The target, a PD(D/E)XK endonuclease domain-containing protein, has this sequence: MNKSAKGHRNELKAKKILENSGYNVVKKVHTRHDPGDFFGIFDLMAVNQNGWRLIQVKSNKREKPAEREEIELFTVPINSTKEVWVFKDRIKEPIIHVL

The starting design, an 87-residue minibinder, has this one: SRREDKRLARAYAGSIYNIKQRIDMLKELKRKLRGQLAALSDSPENQARKAALRKMIRMASDEERDLKQQLAAVQALSREVRARLAQ

Predicted complex (target, then binder):
């Protein structure tokens, strides 16, 4: 199984968890052939009446320090959390880090 | 310096990419919420759900407007750096 397939499955798992918790969720849209290897800061945006959860999904390992810095610097609405969800192989529940 | 300007240009391009992605995600989110709203009848048991959907659509619209302002600001900075590099 290639890494992009595993990452996609883990994003769908995260989306389902958030939807089951009552959030409306959208996944990052696959867009144009922008060549830059830019940080994918948030894979998912989830909303309810009270605010936003902005999530980067990782497989097996946490975000690198440079990725964390980019997430922390990114301006978000007041009622928002910035989160990294780490899915480990064969473990049902993700580890959730709120930044 | 020219080295710093190249780093800035790449950083601004990354920011622009991410802001555009968030705007596209908000547009898709609003489309989904509007669809859910349209599917609900006007009966009393639906009114709380419809109000929640309208609120979330407003939240997404406010954030989209804010992101468009941020995008314009970053694009202006990017143009300045790229103009310097073109010399």
């Amino acid at each position: 199984m290639n890494k992009s397939a595993k990452g996609h499955r883990n994003e769908l798992k995260a989306k389902k968890i958030l939807e089951n918790s009552g959030y409306n969720v959208v996944k990052k849209v696959h867009t144009r052939h922008d060549p830059g290897d830019f940080f994918g800061i948030f894979d998912l945006m989830a909303v309810n009446q009270n605010g936003w959860r902005l999530i980067q999904v990782k497989s097996n390992k946490r975000e690198k320090p440079a990725e964390r810095e980019e997430i922390e610097l990114f301006t978000v609405p007041i009622n928002s959390t910035k989160e990294v969800w780490v899915f480990k192989d064969r473990i049902k529940e993700p580890i959730i880090h709120v930044l | 310096s020219r080295r710093e300007d190249k780093r800035l240009a790449r950083a601004y391009a990354g920011s622009i990419y991410n802001i555009k992605q968030r705007i596209d995600m908000l547009k898709e989110l609003k489309r989904k919420l509007r669809g859910q709203l349209a599917a609900l009848s006007d009966s009393p048991e639906n009114q709380a759900r419809k109000a929640a959907l309208r609120k979330m659509i407003r939240m997404a619209s406010d954030e989209e407007r804010d992101l468009k302002q941020q995008l314009a600001a970053v694009q202006a900075l990017s143009r300045e750096v790229r103009a310097r590099l073109a010399q």

The site centred on target strands bearing Val26, Met45, Val47 and Trp52, bordered by loops carrying Phe38, Gln49, Phe74 and Pro77. The binder's first helix ran across it, from Ala13 and Tyr17 beside the Phe38 loop, through Met25, Leu26 and Leu29 on the strands, to Gln36. Its second helix met the target near Gln49, Trp52 and Pro77. Every structure and outcome here was computed, and none has been checked by experiment. Each trial edited the binder and was compared with the working design, the best found up to that point.

Trial 1 combined Leu29→Met with Gln70→Arg and ranked far lower. Leu29 had nestled among the target's Asn24, Val26, Val47 and Trp52. The binder now sat differently, with Met29 against target Met45 and Trp52 and Arg70 against target Pro35. Either edit could have prompted the move.

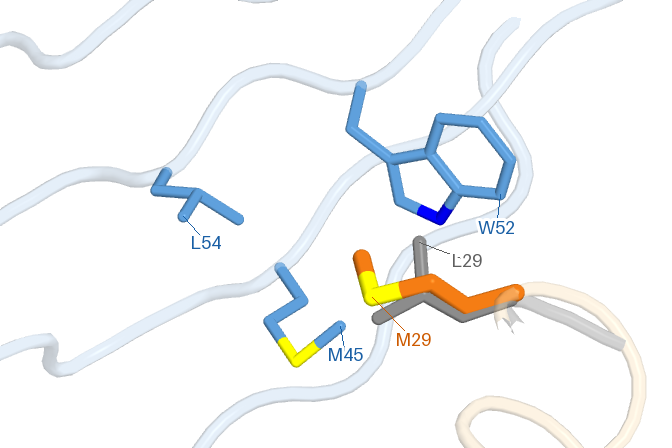
Leu29→Met near target Met45, Trp52 and Leu54, with the old binder laid onto the new pose (old side chain gray, new one orange, target residues blue). In every panel, a dashed line is a polar contact in that particular model; the text goes by what most predictions agree on, which may be fewer bonds.

In trial 2, Tyr17→Arg was predicted to be very harmful. The tyrosine had rested against the target's Asp34 and Phe38, whereas the variant could not be placed reliably. Although arginine might pair with an aspartate, this loop seems to prefer an aromatic ring.

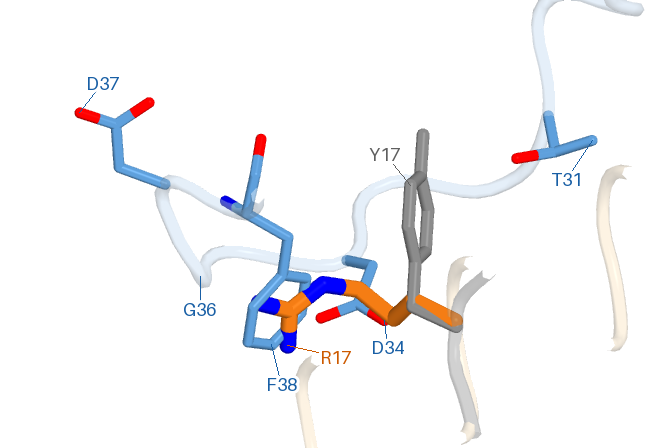
Tyr17→Arg laid onto the earlier pose, near target Asp34 and Phe38.

Trial 3 made Gln70→Arg alone, and computed binding fell steeply. Gln70 had only grazed target Thr75. In a changed pose, the arginine hydrogen-bonded to the backbone of target His33 and touched Asp34 and Pro35. This edit was thus enough for a large loss, leaving the effect of Leu29→Met unknown.

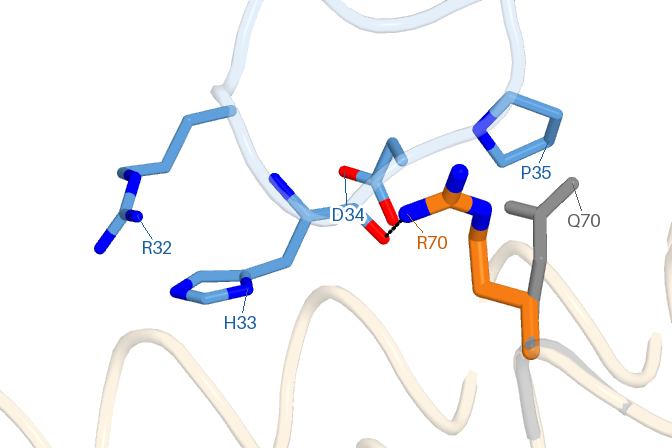
Gln70→Arg near target His33, Asp34 and Pro35, with the old binder laid onto the new pose.

With Met25→Glu and Leu26→Phe, trial 4 was far inferior by the score. Met25 had lain across target Val26, Lys27, Lys28, Leu44 and Met45, and Leu26 against target Met45 and Trp52. No dependable pose emerged. Burying a charge and crowding in a ring are both plausible costs, but they were not separated.

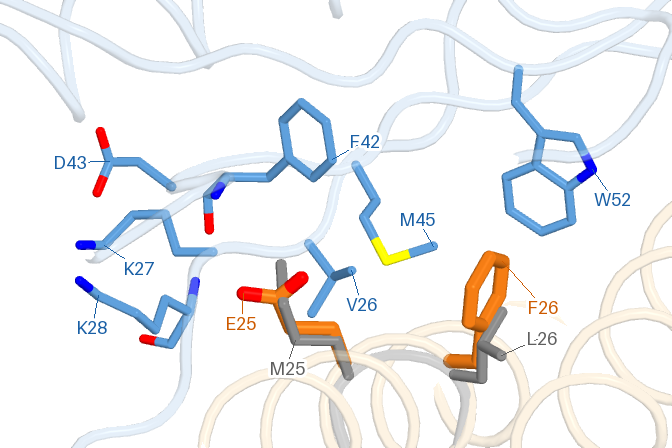
Met25→Glu and Leu26→Phe laid onto the earlier pose, near target Val26, Lys28, Met45 and Trp52.

Leu29→Tyr, in trial 5, was predicted to bind much more weakly. The binder took another pose, in which the tyrosine kept target Trp52 but exchanged Asn24, Val26 and Val47 for Phe39, Met45 and Pro77. The ring was probably too large for the leucine's niche.

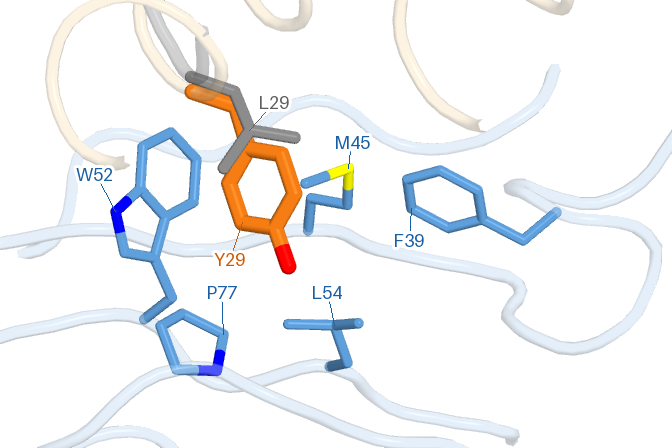
Leu29→Tyr near target Phe39, Met45, Trp52 and Pro77, with the old binder laid onto the new pose.

Trial 6, Glu28→Asp, ranked much lower. The shorter side chain scarcely reached target Val26, and the binder's Tyr17, Asn18 and Gln21 lost contact with target Phe38, Phe74 and Lys28, respectively. Aspartate is less at home in a helix than glutamate, which may explain why the disturbance spread.

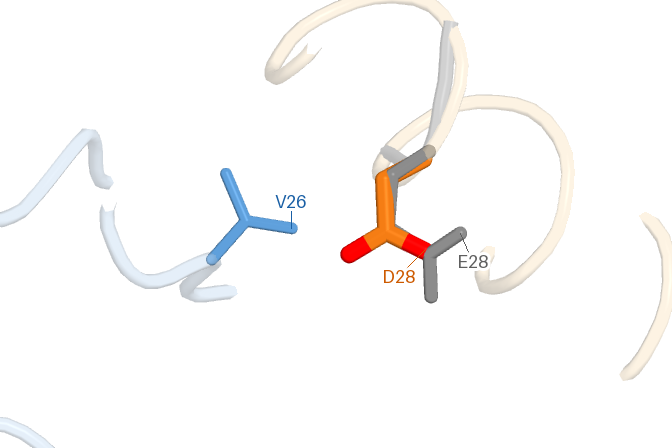
Glu28→Asp beside target Val26.

Trial 7 paired Asn18→Gln with Leu26→Phe, and computed binding dropped sharply. Asn18 had hydrogen-bonded to the backbone of target Phe39 and Ile41 and touched Phe74. The variant's placement was uncertain. A longer amide could misalign those bonds, but Leu26→Phe, shared with trial 4, could equally have been responsible.

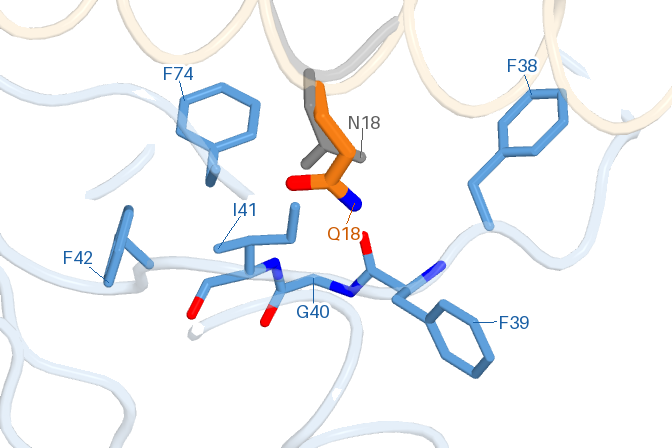
Asn18→Gln laid onto the earlier pose, near target Phe39, Ile41 and Phe74.

In trial 8, Met25→Ile was predicted to be strongly harmful. The methionine's broad contact with the target's strands gave way to a complex that could not be modelled with confidence. Since isoleucine is also hydrophobic, shape probably mattered: it branches near the backbone and lacks methionine's flexible reach.

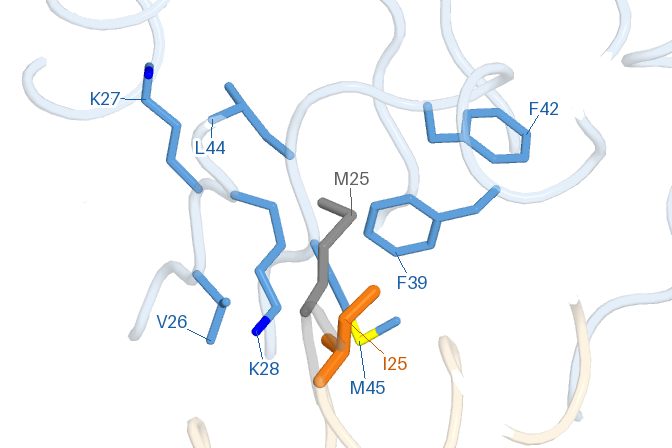
Met25→Ile near target Val26, Lys28, Leu44 and Met45.

Leu33→Val left trial 9 far inferior by the score. Valine still touched target Asn24, and binder Met56 gained target Gln49. Farther away, however, binder Ala13 and Tyr17 lost target Phe38, and binder Asn18 lost its bond to target Ile41. The local contact did not explain these distant losses.

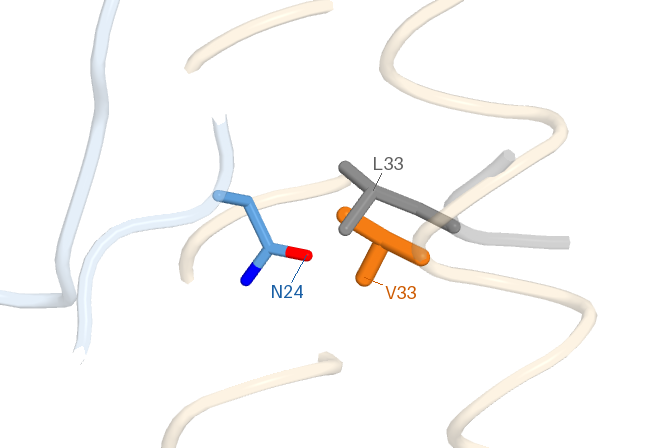
Leu33→Val beside target Asn24.

Trial 10, Ile19→Val, ranked about level with the working design. Neither side chain held a steady contact with the target, so removing a methyl group presumably cost little. The edit was not kept.

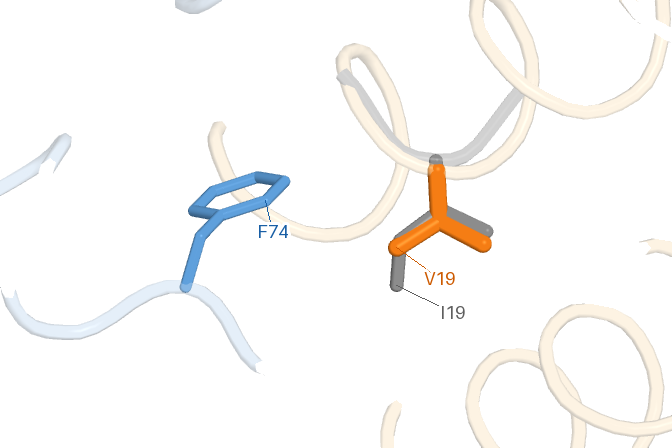
Ile19→Val near target Phe74.

Ala13→Phe and Met25→Gln, together in trial 11, were predicted to bind far more weakly, and gave no trustworthy pose. Ala13 had sat against target Phe38, where a ring might not fit, while glutamine put a polar amide into Met25's largely hydrophobic seat. Either could account for the loss.

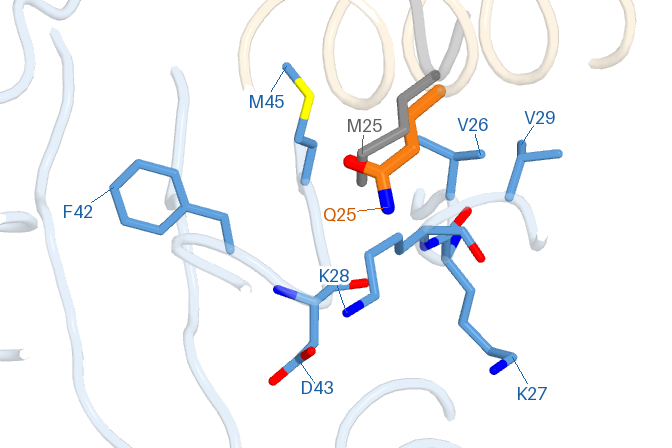
Met25→Gln laid onto the earlier pose, near target Val26, Lys28 and Met45.

Trial 12 joined Asp24→Asn to Met25→Ala and ranked far lower, with the binder's position again unresolved. Asp24 had no stable target partner, whereas alanine removed most of a side chain central to the interface. That made Met25→Ala the likelier cause, though it was not tested alone.

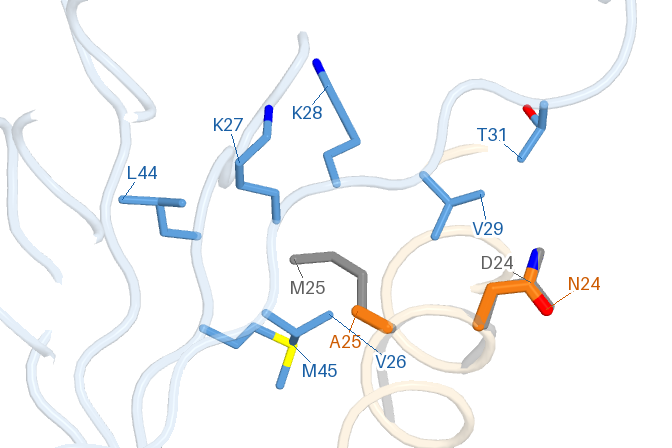
Asp24→Asn and Met25→Ala laid onto the earlier pose, near target Val26, Lys28, Leu44 and Met45.

Computed binding went down steeply in trial 13, with Lys32→Phe. The lysine had lain near target Lys15, a like charge, so replacing it might have brought relief. Instead the binder adopted another pose, with the ring against target Gly51, Trp52 and Pro77. An exposed hydrophobic group may have favored a competing arrangement.

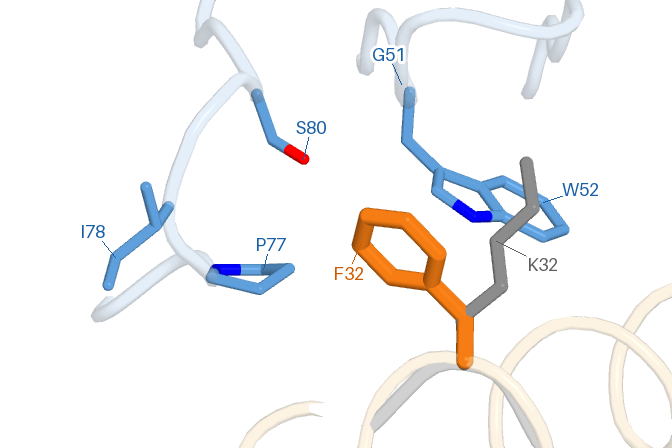
Lys32→Phe near target Gly51, Trp52 and Pro77, with the old binder laid onto the new pose.

Trial 14 combined Gln21→Thr with Arg22→Val and ranked higher. Threonine preserved the contact with target Lys28. Valine gave up the arginine's hydrogen bond to the backbone of target Thr75, but kept Phe74 and added Met45. Binder Tyr17, Leu67 and Gln70 also gained target Gly40, Phe74 and Thr75, respectively. Smaller side chains may have let the helices settle closer, though neither edit could be credited alone. Both entered the working design.

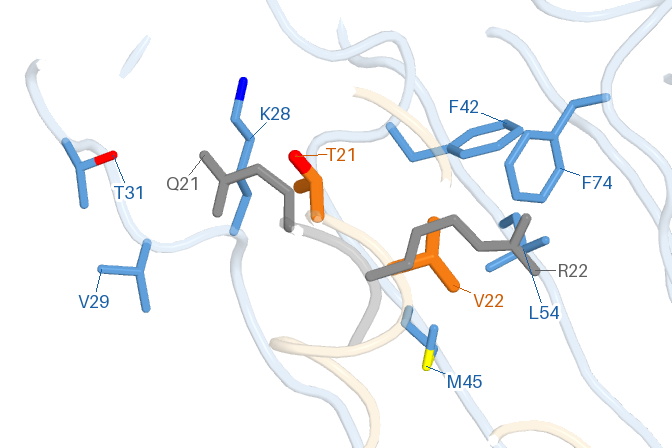
Gln21→Thr and Arg22→Val near target Lys28, Met45 and Phe74.

In trial 15, Thr21→Gln with Glu28→Phe was predicted to be very harmful. The restored glutamine only brushed target Lys28, while phenylalanine made fuller contact with target Val26 than glutamate had. Binder Tyr17 gained target Asp37, but binder Ala13, Leu67 and Gln70 lost target Phe38, Phe74 and Thr75, respectively. With position 28 also changed, this did not establish the threonine's value.

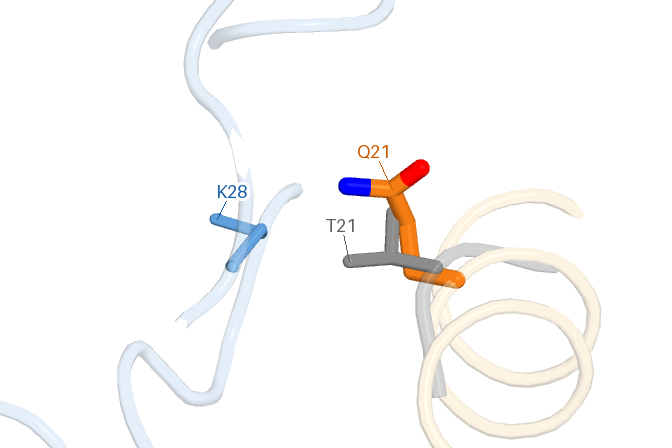
Thr21→Gln beside target Lys28.

Ala11→Ser, in trial 16, was predicted to be harmless but no help, and was left out. Neither residue steadily engaged the target. Elsewhere, binder Glu28 gained target Val29, binder Lys20 neared the like-charged target Arg32, and binder Gln70 lost target Thr75, to little net effect.

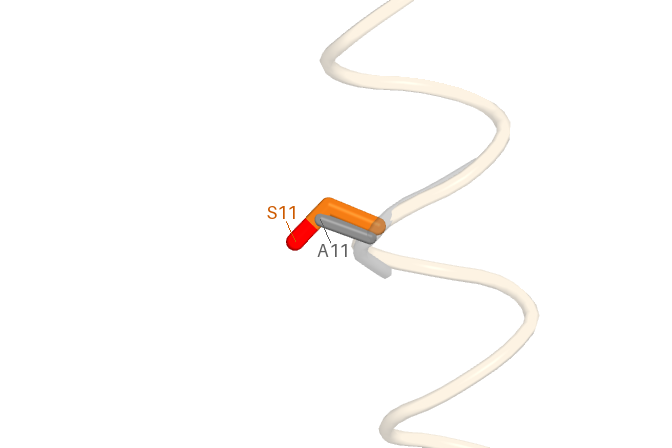
Ala11→Ser, with no target residue close enough to be drawn.

Trial 17, Glu63→Asp, was much inferior by the score. Glutamate had leaned on target Pro77, whereas aspartate touched and hydrogen-bonded to target Trp52. Binder Gln36 also gained a bond to target Asn24, but binder Lys55 lost target Gln49 and binder Met56 lost target Asn24. The new bonds apparently did not make up for loosening the second helix.

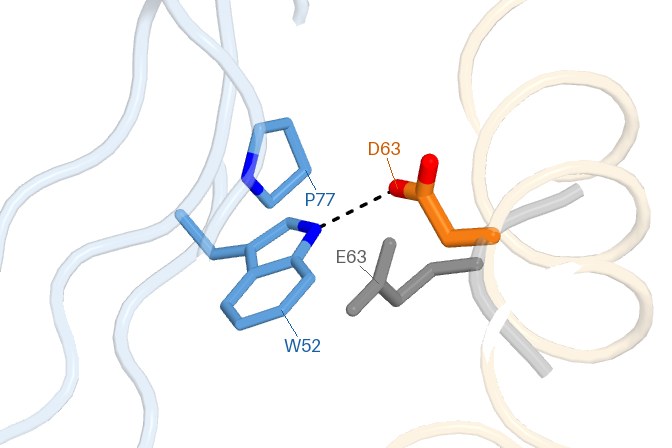
Glu63→Asp near target Trp52 and Pro77.

With Glu63→Trp, trial 18 was predicted to bind more tightly. The tryptophan kept target Pro77 and extended to Met45, Trp52, Leu54 and Val76. Covering this hydrophobic patch, which neither acidic residue could fill, probably outweighed the losses: binder Asn18's bond to target Ile41, and the contacts of binder Leu67 and Gln70 with target Phe74 and Thr75. Trp63 joined the working design.

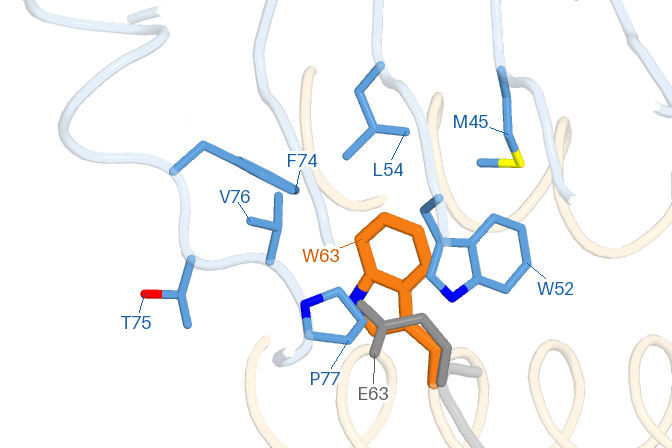
Glu63→Trp among target Met45, Trp52, Leu54, Val76 and Pro77.

Trial 19 paired Leu29→His with Leu33→Met and ranked far lower. Leu29 had touched target Val26, Val47 and Trp52, and Leu33 target Asn24, but neither replacement held a steady contact. The pose shifted, binder Asn18 lost target Phe74, and binder Lys32 left target Lys15 and broke a salt bridge with target Glu19. A polar ring likely suited Leu29's niche poorly, although the methionine may have contributed.

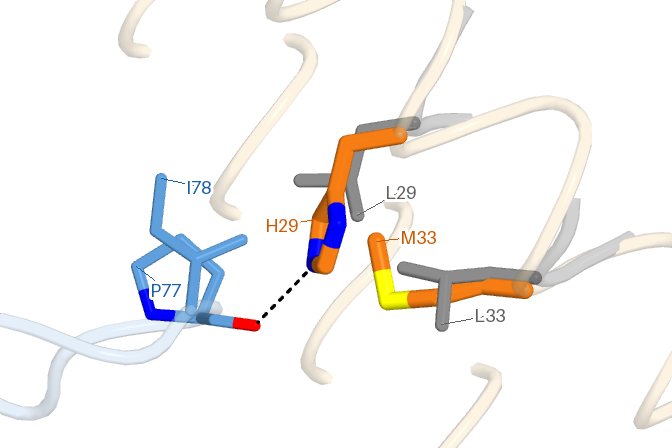
Leu29→His and Leu33→Met with target Pro77 and Ile78, the old binder laid onto the new pose.

The best design overall came from trial 18 and carried Gln21→Thr, Arg22→Val and Glu63→Trp. It ranked far higher than the start, and its interface was predicted with confidence.

Its sequence was: SRREDKRLARAYAGSIYNIKTVIDMLKELKRKLRGQLAALSDSPENQARKAALRKMIRMASDWERDLKQQLAAVQALSREVRARLAQ

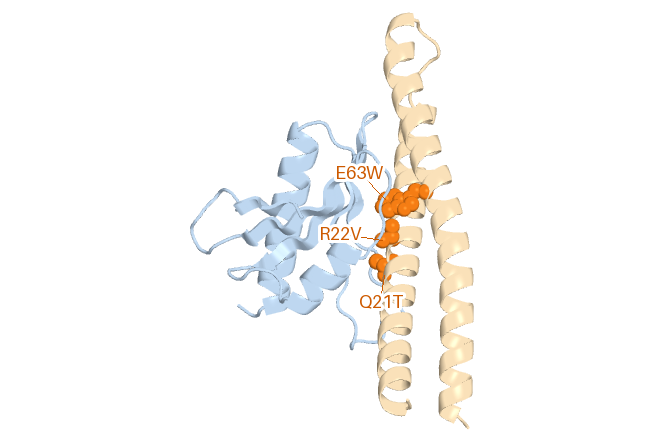
The whole final complex, with the target pale blue, the binder pale orange and the side chains that differ from the start as orange spheres.

For this target, the predictions favor a close-fitting hydrophobic core. On the binder, that means flexible Met25 across target Val26, Leu44 and Met45, leucines at 26 and 29 against target Trp52, and a large aromatic at 63 covering the patch from target Met45 to Pro77. Compact Thr21 and Val22, beside target Lys28 and Phe74, were favored as a pair.

At the rim, the predictions favor keeping binder Tyr17 against target Asp34 and Phe38, Leu33 by target Asn24, and Lys32, which in the final model paired with target Glu19 and bonded to the Val25 backbone. Binder Asn18, which ended up bonded to target Glu70, and small Ala13 also look worth keeping, though neither was edited alone. Binder Lys55, Met56 and Met59, never edited, held the second helix around target Val47, Gln49 and Trp52. Binder positions 11 and 19 tolerated conservative edits without gain.

The predictions argue against isoleucine at binder position 25, bulky rings at 29 or 32, arginine at 17 or 70, and shorter side chains at 28, 33 or 63. New contacts at an edited position often came with a lower rank, so the favored edits are those that fill available hydrophobic space while leaving the binder seated as before.